The site on this Rieske domain-containing protein poses a problem of mixed chemistry. Acidic side chains, which are costly to take out of water, lie among exposed hydrophobic groups and glycine-containing loops, with arginines close by. A binder has to cover the nonpolar surface while accommodating both kinds of charge.

Target sequence: MTDWIRVCATSDLLPGEFQVAFDGDTAIAVFNIDGSLYAVEDICTHDGGELAGGPIEGFEVECPRHGAKFDLRTGEALCAPAYVPIAKFPVKIENDQVWTRDDR

Starting nanobody (VHH): QVQLQESGGGLVQAGGSLRLSCTTSGFTSSIHNVSWFRQAPGEEREFVGAIRYRTGKTYYADSVKGRFTISRDNAKNTFYLQMNSLKTEDTAVYYCAAKERNPYGYYYKKYWGQGTQVTVSS

This is the structural model for those sequences.
Amino acid sequence: MTDWIRVCATSDLLPGEFQVAFDGDTAIAVFNIDGSLYAVEDICTHDGGELAGGPIEGFEVECPRHGAKFDLRTGEALCAPAYVPIAKFPVKIENDQVWTRDDR
Amino acid sequence: QVQLQESGGGLVQAGGSLRLSCTTSGFTSSIHNVSWFRQAPGEEREFVGAIRYRTGKTYYADSVKGRFTISRDNAKNTFYLQMNSLKTEDTAVYYCAAKERNPYGYYYKKYWGQGTQVTVSS
């Protein structure tokens, strides 16, 4: 099943912010980086906890607990202690709403 | 080993309330979330809501938002699904599930309870 799920209104996701929605039991975080949207699984692959809410610099999000960094454009783990990429998901804007899905 | 067991299902009138319990054992910090799903006969299992294990933040499907609430009691290793303003469309077998990720692996392991029947009569 790959139906799109609604995340939020575009007015609720300003540059530098993120929002989390669940597609089934997959947590997806959608980030607004300078007006562009990126959707990734909301999981730090180092410890399994939430990833969204950590520091953001450029296209990098840093896990708030142990400093693992991930590239929001690709899902790649950028430094220890994470070695496994996070999943990247499609995202779109339609009718002033942000949509995503677990297309895996 | 991770185990989950649902309880609290039963027959309830439309407009009524029911609280389901999901008693857990063997949880570790690698658990990401605990989720509730439901399945009516002949239908696919449908997401109801989830609670993030570390933070306790909750999320709900649009069909139940405002009517259902997930909570937990850590002393009892139990998660709850409080169902209010029940409708006949809520009739289903309800399952709790937990999702775990191995930090050195590339896959999720998903654990399911055996389910509890909720029947909402008109």
């Amino acid at each position: 099943m790959t139906d799109w799920i609604r995340v939020c209104a575009t007015s609720d996701l300003l540059p530098g912010e993120f929002q989390v929605a669940f597609d089934g039991d997959t947590a997806i975080a959608v980030f607004n980086i300078d007006g562009s949207l990126y959707a990734v699984e909301d999981i730090c692959t180092h410890d399994g906890g939430e990833l969204a809410g950590g520091p953001i610099e450029g296209f990098e999000v840093e896990c708030p607990r142990h400093g693992a960094k991930f590239d929001l454009r690709t899902g790649e783990a950028l430094c220890a202690p994470a070695y496994v990429p996070i999943a990247k998901f499609p995202v779109k804007i339609e009718n002033d709403q942000v949509w995503t899905r677990d297309d895996r | 080993q991770v185990q989950l067991q649902e309880s609290g299902g039963g027959l309830v009138q439309a407009g009524g309330s029911l609280r389901l319990s999901c008693t857990t054992s063997g949880f570790t910090s690698s658990i990401h979330n605990v989720s509730w799903f439901r399945q009516a006969p002949g239908e696919e299992r449908e997401f109801v809501g989830a609670i993030r294990y570390r933070t306790g933040k909750t999320y709900y499907a649009d069909s139940v938002k405002g009517r259902f609430t997930i909570s937990r009691d850590n002393a009892k290793n139990t998660f709850y699904l409080q169902m209010n303003s029940l409708k006949t469309e809520d009739t289903a077998v309800y399952y709790c599930a937990a999702k775990e990720r191995n930090p050195y692996g590339y896959y999720y392991k998903k654990y399911w309870g055996q389910g509890t029947q909720v029947t909402v009569s008109s």

All structures and outcomes here come from computation, so they are plausible predictions that no experiment has checked. Numbering runs sequentially along each chain and follows no antibody scheme.

At the start, binder N33, F47, A50, R52 and Y59 surround target F22. Binder K99 and K110 pair with target D25, R52 with target D42 and E50, and R101 with target E41. This design is the first lead, and each mutant is built on and compared with the current lead.

## Mutant 1: N33W, K110R

N33W with K110R is predicted to be strongly deleterious. In the lead, CDR1 residue N33 touches target F22 and hydrogen-bonds to the target D25 backbone, while CDR3 residue K110 pairs with that aspartate's side chain. The mutant cannot be placed reliably on the target. Tryptophan may be too bulky here, but neither substitution is tested alone.

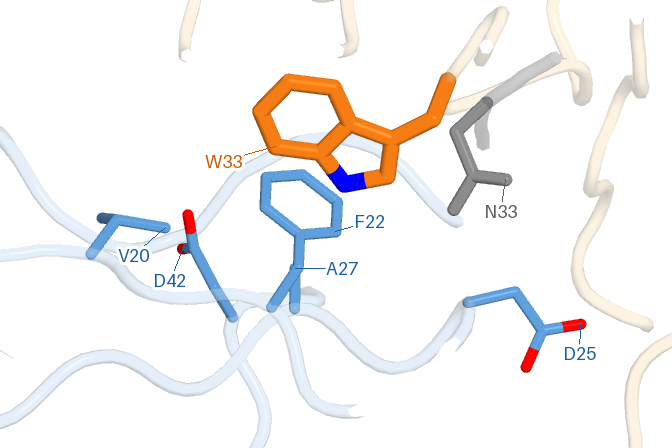
N33W near target F22, D25 and D42, with the old side chain gray, the new one orange and target residues blue. Dashes in these pictures mark polar contacts in a single prediction; the text counts only contacts that most of the models share.

## Mutant 2: N33R, R52N

The predicted effect of N33R and R52N is negative. R52, in CDR2, supplies salt bridges to target D42 and E50 that a neutral asparagine cannot make. An arginine at 33 apparently does not compensate, although the modelled complex is too uncertain to show new contacts.

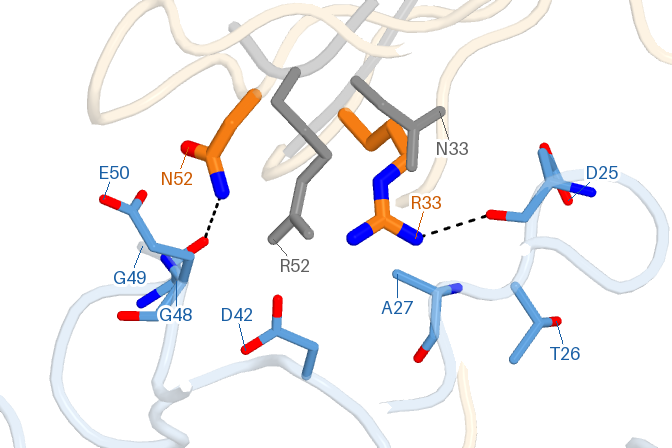
R52N and N33R with target D25, D42 and E50.

## Mutant 3: S35T

S35T is predicted to be beneficial and is carried forward. The CDR1 serine only grazes target D25, whereas threonine rests against it, so the added methyl group probably fills a small gap. Elsewhere, binder K99 gains a salt bridge to target E41, while R52 loses its bridge to target E50 and R101 its contact with target I43.

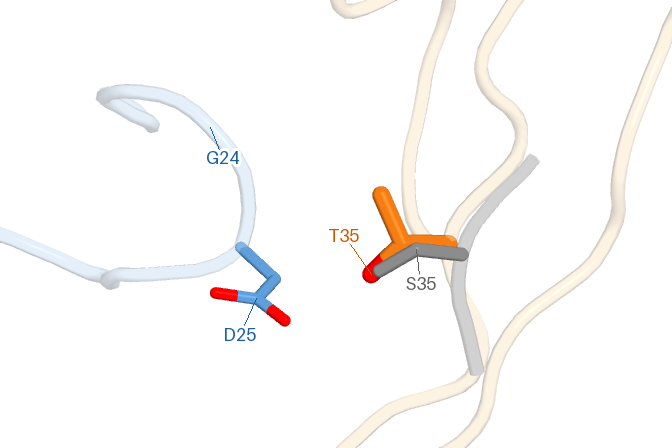
S35T beside target G24 and D25.

## Mutant 4: A50L, K110Y

Combining A50L with K110Y is predicted to be severely damaging. No dependable binding geometry emerges. Leucine may crowd target F22, which the small A50 already reaches, and tyrosine removes the charge that K110 offers to target D25.

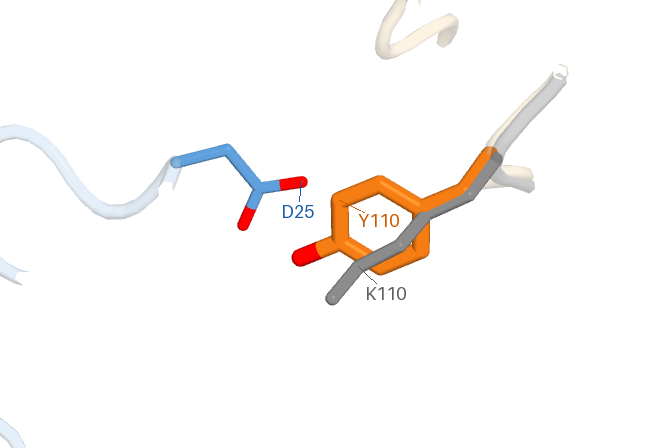
K110Y beside target D25, with the mutant overlaid on the earlier design's pose.

## Mutant 5: K57R, Y108E

K57R and Y108E together are predicted to be advantageous, and both enter the current lead. In CDR2, K57 has no stable partner, but arginine forms a salt bridge with target E50. In CDR3, Y108 gives up a hydrogen bond to target E41 and contact with target E41 and I43, leaving a glutamate near the like-charged E41.

That looks costly locally, but binder R101 now pairs with E41 in place of K99. The glutamate may help balance a cationic neighborhood that includes target R104, though the gain cannot be assigned to either substitution.

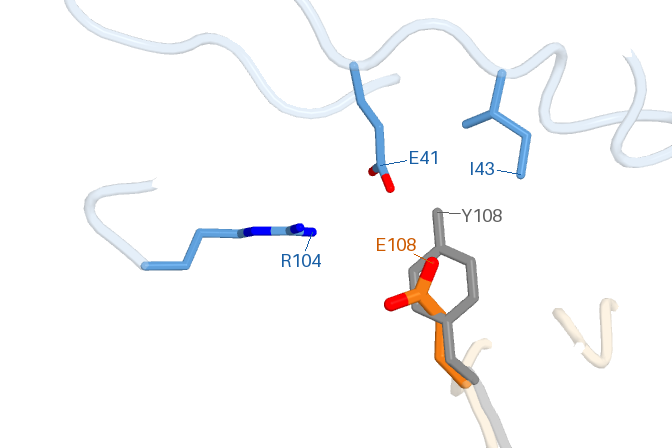
Y108E with target E41, I43 and R104.

## Mutant 6: R52Y, R57W

R52Y plus R57W has a large negative predicted effect. Y52 still touches target F22 and E50, adds target A27 and hydrogen-bonds to target D42, but the salt bridge there is gone. W57 loses the bridge to E50 and finds no lasting contact. Aromatic rings seem a poor exchange for two positive charges facing this acidic patch.

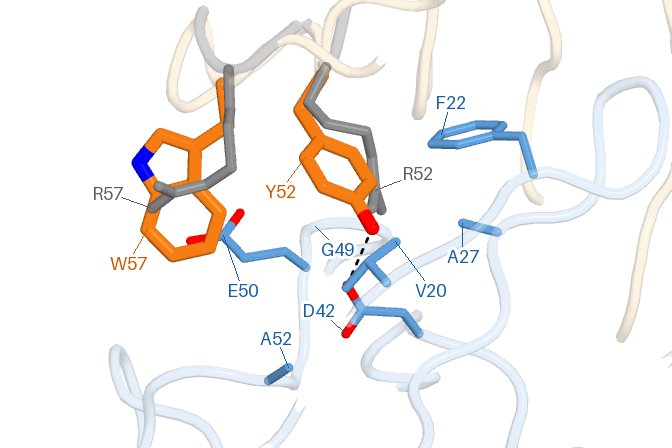
R52Y and R57W with target F22, A27, D42 and E50.

## Mutant 7: T55D, R57S

The pair T55D and R57S is predicted to be deleterious. Target E50 loses both a hydrogen bond from T55 and a salt bridge from R57, and faces a carboxylate instead, which plausibly repels it. Binder R52 also loses contact with target F22 and its hydrogen bond to the target D42 backbone.

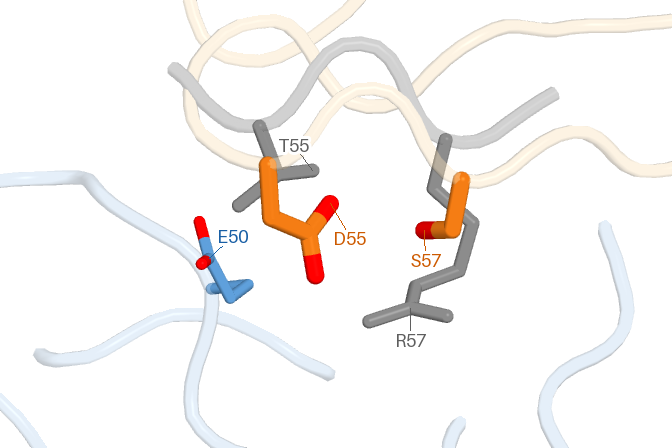
T55D and R57S around target E50.

## Mutant 8: N33R, R52K

For N33R with R52K, the predicted effect is strongly negative. The complex is too uncertain for its contacts to be read. Lysine keeps the charge at 52 but lacks the broad hydrogen-bonding group of arginine, which engages both side chain and backbone of target D42. R33 may also be too long for the space beside target F22.

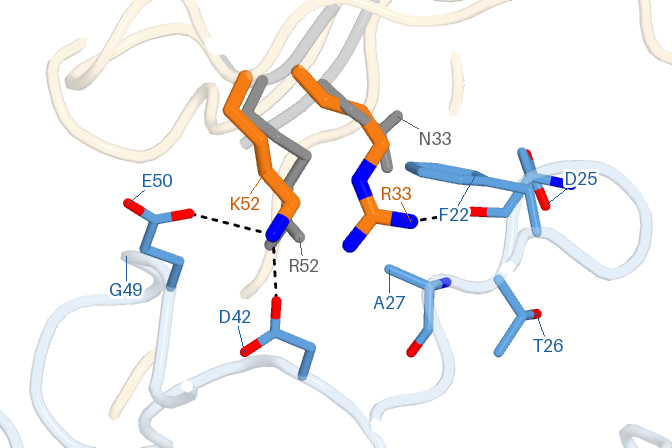
R52K and N33R with target F22, D25, D42 and E50.

## Mutant 9: T55Y, E108K

T55Y and E108K are jointly predicted to be highly damaging. Tyrosine loses the threonine's hydrogen bond to target E50 and only brushes target E50 and R65. K108 removes the like-charge pairing with target E41 but creates another with target R104. Either change could contribute.

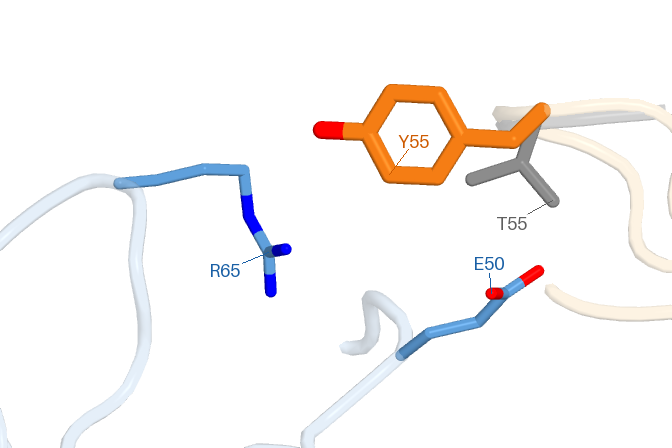
T55Y with target E50 and R65.

## Mutant 10: R54T, Y59M

R54T with Y59M is predicted to be markedly deleterious. In CDR2, R54 bridges to target D47 and lies against target R65, whereas the short threonine merely skims target G49. M59 retains the tyrosine's contacts with target V20 and F22, though binder F47 leaves target G24. The missing salt bridge is one candidate cause, and the missing ring is another.

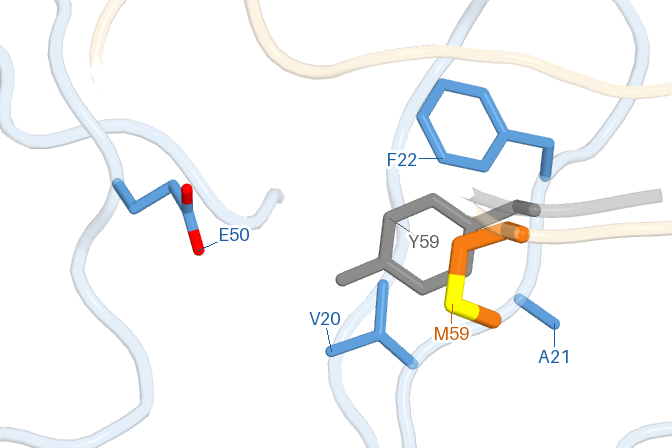
Y59M with target V20 and F22.

## Mutant 11: E108R

On its own, E108R is predicted to be deleterious. Replacing an acid near target E41 looks attractive, but the arginine ends up close to target R104, and binder K99 loses its hydrogen bond to the target D25 backbone. As with the lysine mutant, the result suggests that this region accepts extra positive charge poorly.

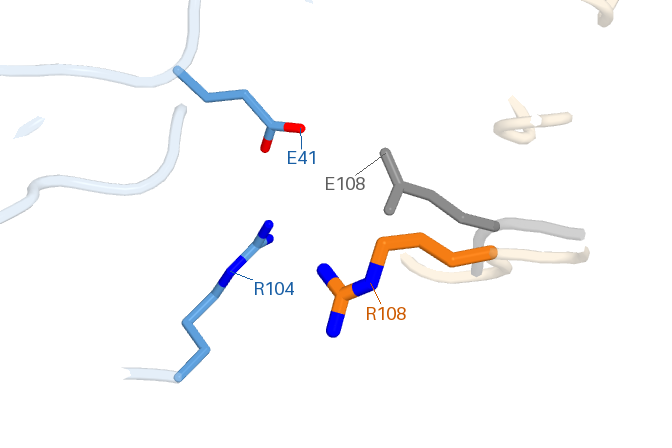
E108R with target E41 and R104.

## Mutant 12: R57S, E108F

The predicted effect of R57S with E108F is sharply negative. F108 settles against target E41 and I43, much as the original tyrosine does. However, S57 cannot bridge to target E50, and binder R101 loses its bridge to E41. The added nonpolar contact apparently fails to offset the altered charge network.

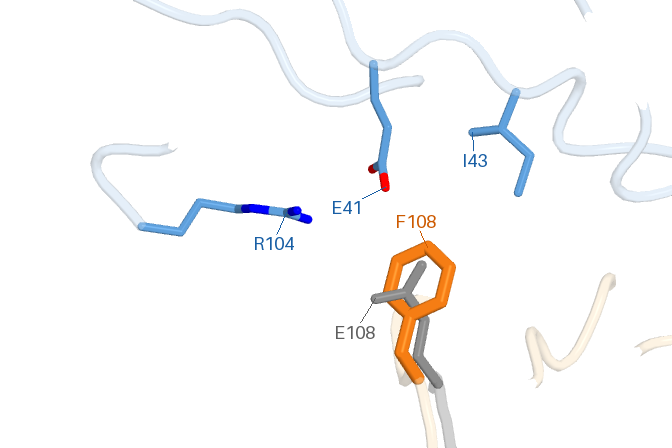
E108F with target E41, I43 and R104.

## Mutant 13: R52L, R54K

R52L alongside R54K is predicted to be damaging. Leucine preserves contact with target F22 and E50 but makes neither polar link to target D42. K54 touches target G49 and R65 without bridging to target D47. Binder T35, F47 and R57 lose contacts too, suggesting a wider shift of the interface.

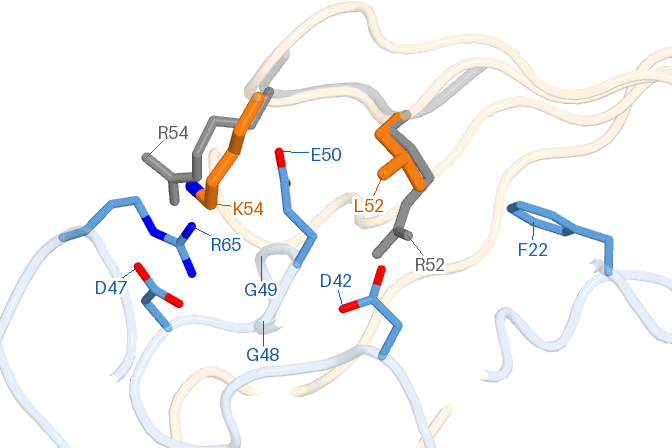
R52L and R54K with target F22, D42, D47, E50 and R65.

## Mutant 14: R52I

The single substitution R52I is predicted to be strongly deleterious. Isoleucine scarcely reaches target F22 and E50, and both the salt bridge and the backbone hydrogen bond to target D42 disappear. Binder T35, F47 and R57 again lose contacts. This isolates the importance of R52, which probably lies in its combination of reach, charge and hydrogen bonding.

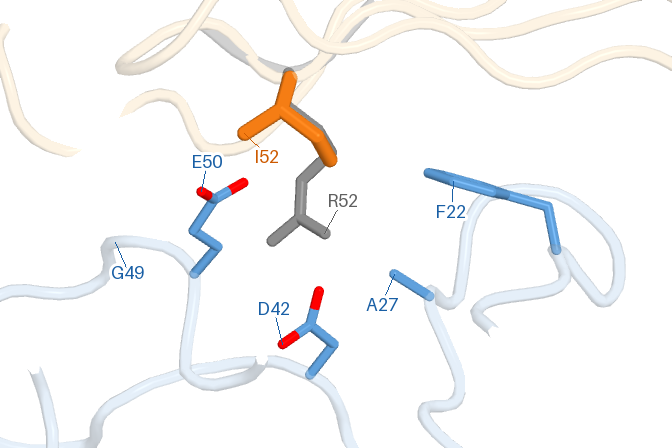
R52I with target F22, D42 and E50.

## Mutant 15: R101L, N102S

For R101L with N102S the predicted effect is positive, and both are carried forward. In CDR3, R101 bridges to target E41 and touches target I43, but sits near target R104. Leucine avoids that like charge and lies across target I43, T45 and G48, while binder K99 takes over the E41 bridge. Position 102 has no persistent target contact before or after, so leucine offers the more visible explanation, though it is not tested alone.

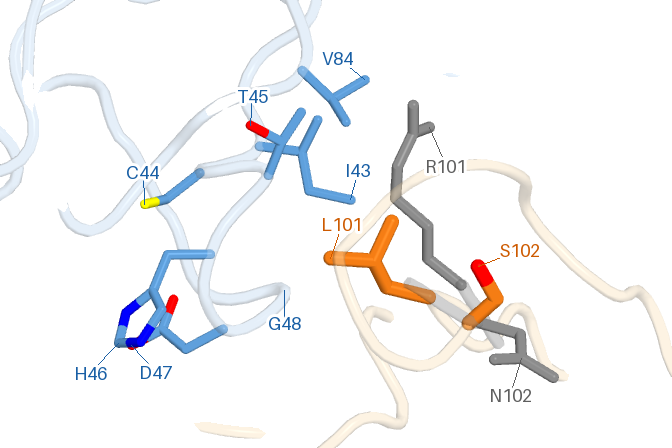
R101L and N102S with target I43, T45 and G48.

## Mutant 16: R57A, Y59F

R57A with Y59F is predicted to be neutral, and the current lead stays. F59 covers target V20 and F22 as tyrosine does, suggesting that the hydroxyl matters little. Alanine gives up the bridge to target E50, so that bridge appears dispensable in this background, unless F59 compensates for it.

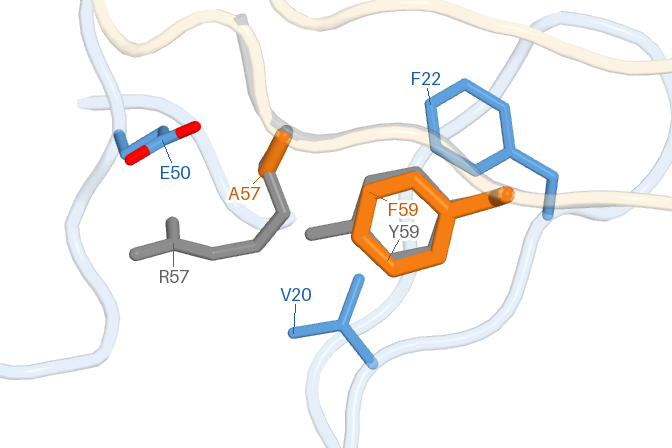
Y59F and R57A with target V20, F22 and E50.

## Mutant 17: R54Y, L101F

Together, R54Y and L101F are predicted to be deleterious. F101 keeps the leucine's contacts and extends to target H46 and D47. Y54 rests on target G49 but loses the bridge to D47, and binder R57 no longer pairs with target E50. Wider coverage may not repay the lost ion pairs, or the ring at 101 may itself fit poorly.

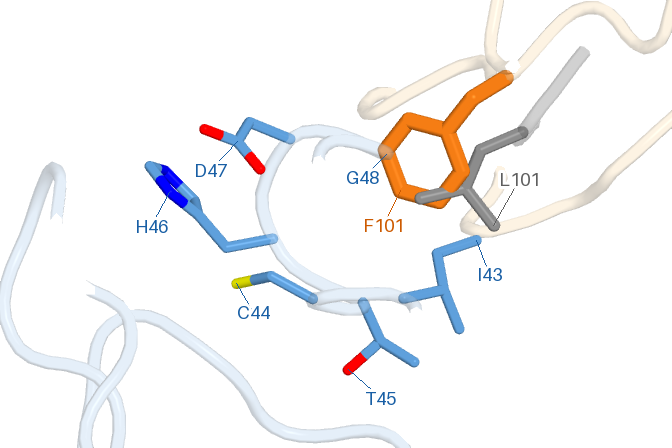
L101F along the target loop from I43 to G48.

## Mutant 18: H32R, Y59W

H32R with Y59W is predicted to be very damaging. Locally, both gain contacts: R32 in CDR1 touches target G48 as well as I43, and W59 adds a hydrogen bond to the target V20 backbone. Yet binder N33 loses its hold on target F22 and D25, and L101 leaves G48. The larger side chains may be displacing their neighbors.

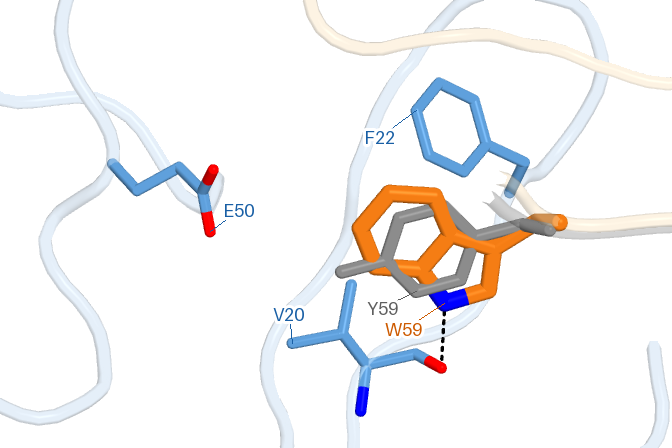
Y59W with target V20, F22 and E50.

## Mutant 19: Y106F

Y106F is predicted to be tolerated, with no clear gain, and is not retained. Either ring at this CDR3 position leans on target V84, so the hydroxyl seems to contribute little.

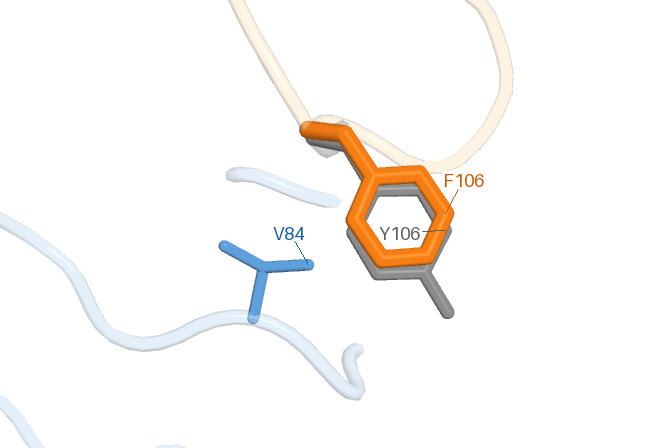
Y106F beside target V84.

## What the predictions favor

The best design overall is mutant 15, which carries S35T, K57R, R101L, N102S and Y108E. It is predicted to be far better than the start, and its interface is modelled with confidence.

Final sequence: QVQLQESGGGLVQAGGSLRLSCTTSGFTSSIHNVTWFRQAPGEEREFVGAIRYRTGRTYYADSVKGRFTISRDNAKNTFYLQMNSLKTEDTAVYYCAAKELSPYGYYEKKYWGQGTQVTVSS

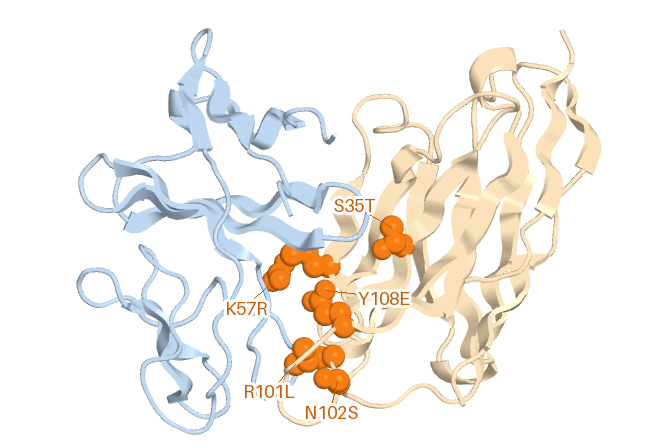
The whole final complex, with the target pale blue, the binder pale orange and side chains that differ from the start as orange spheres.

The predictions favor a close-fitting enclosure of target F22, with compact binder residues at 33 and 50, framework F47, and tyrosine or phenylalanine at 59. Beside it, threonine at 35 suits target D25 better than serine does. Leucine at 101 covers the target loop around I43, and either tyrosine or phenylalanine at 106 serves target V84.

Positive charge is favored where it meets a target acid. The clearest case is binder R52 against target D42. Evidence from paired substitutions also supports R54 against target D47, K110 against target D25 and a small hydrogen-bonding T55 against target E50, while R57 appears optional. Binder K99 bridges target D25 and E41 but is never varied.

The predictions disfavor replacing R52 and placing a cation at 108 near target R104. Less directly, they argue against an acid facing target E50 and bulky side chains around target F22, where a new local contact can come at the expense of established ones.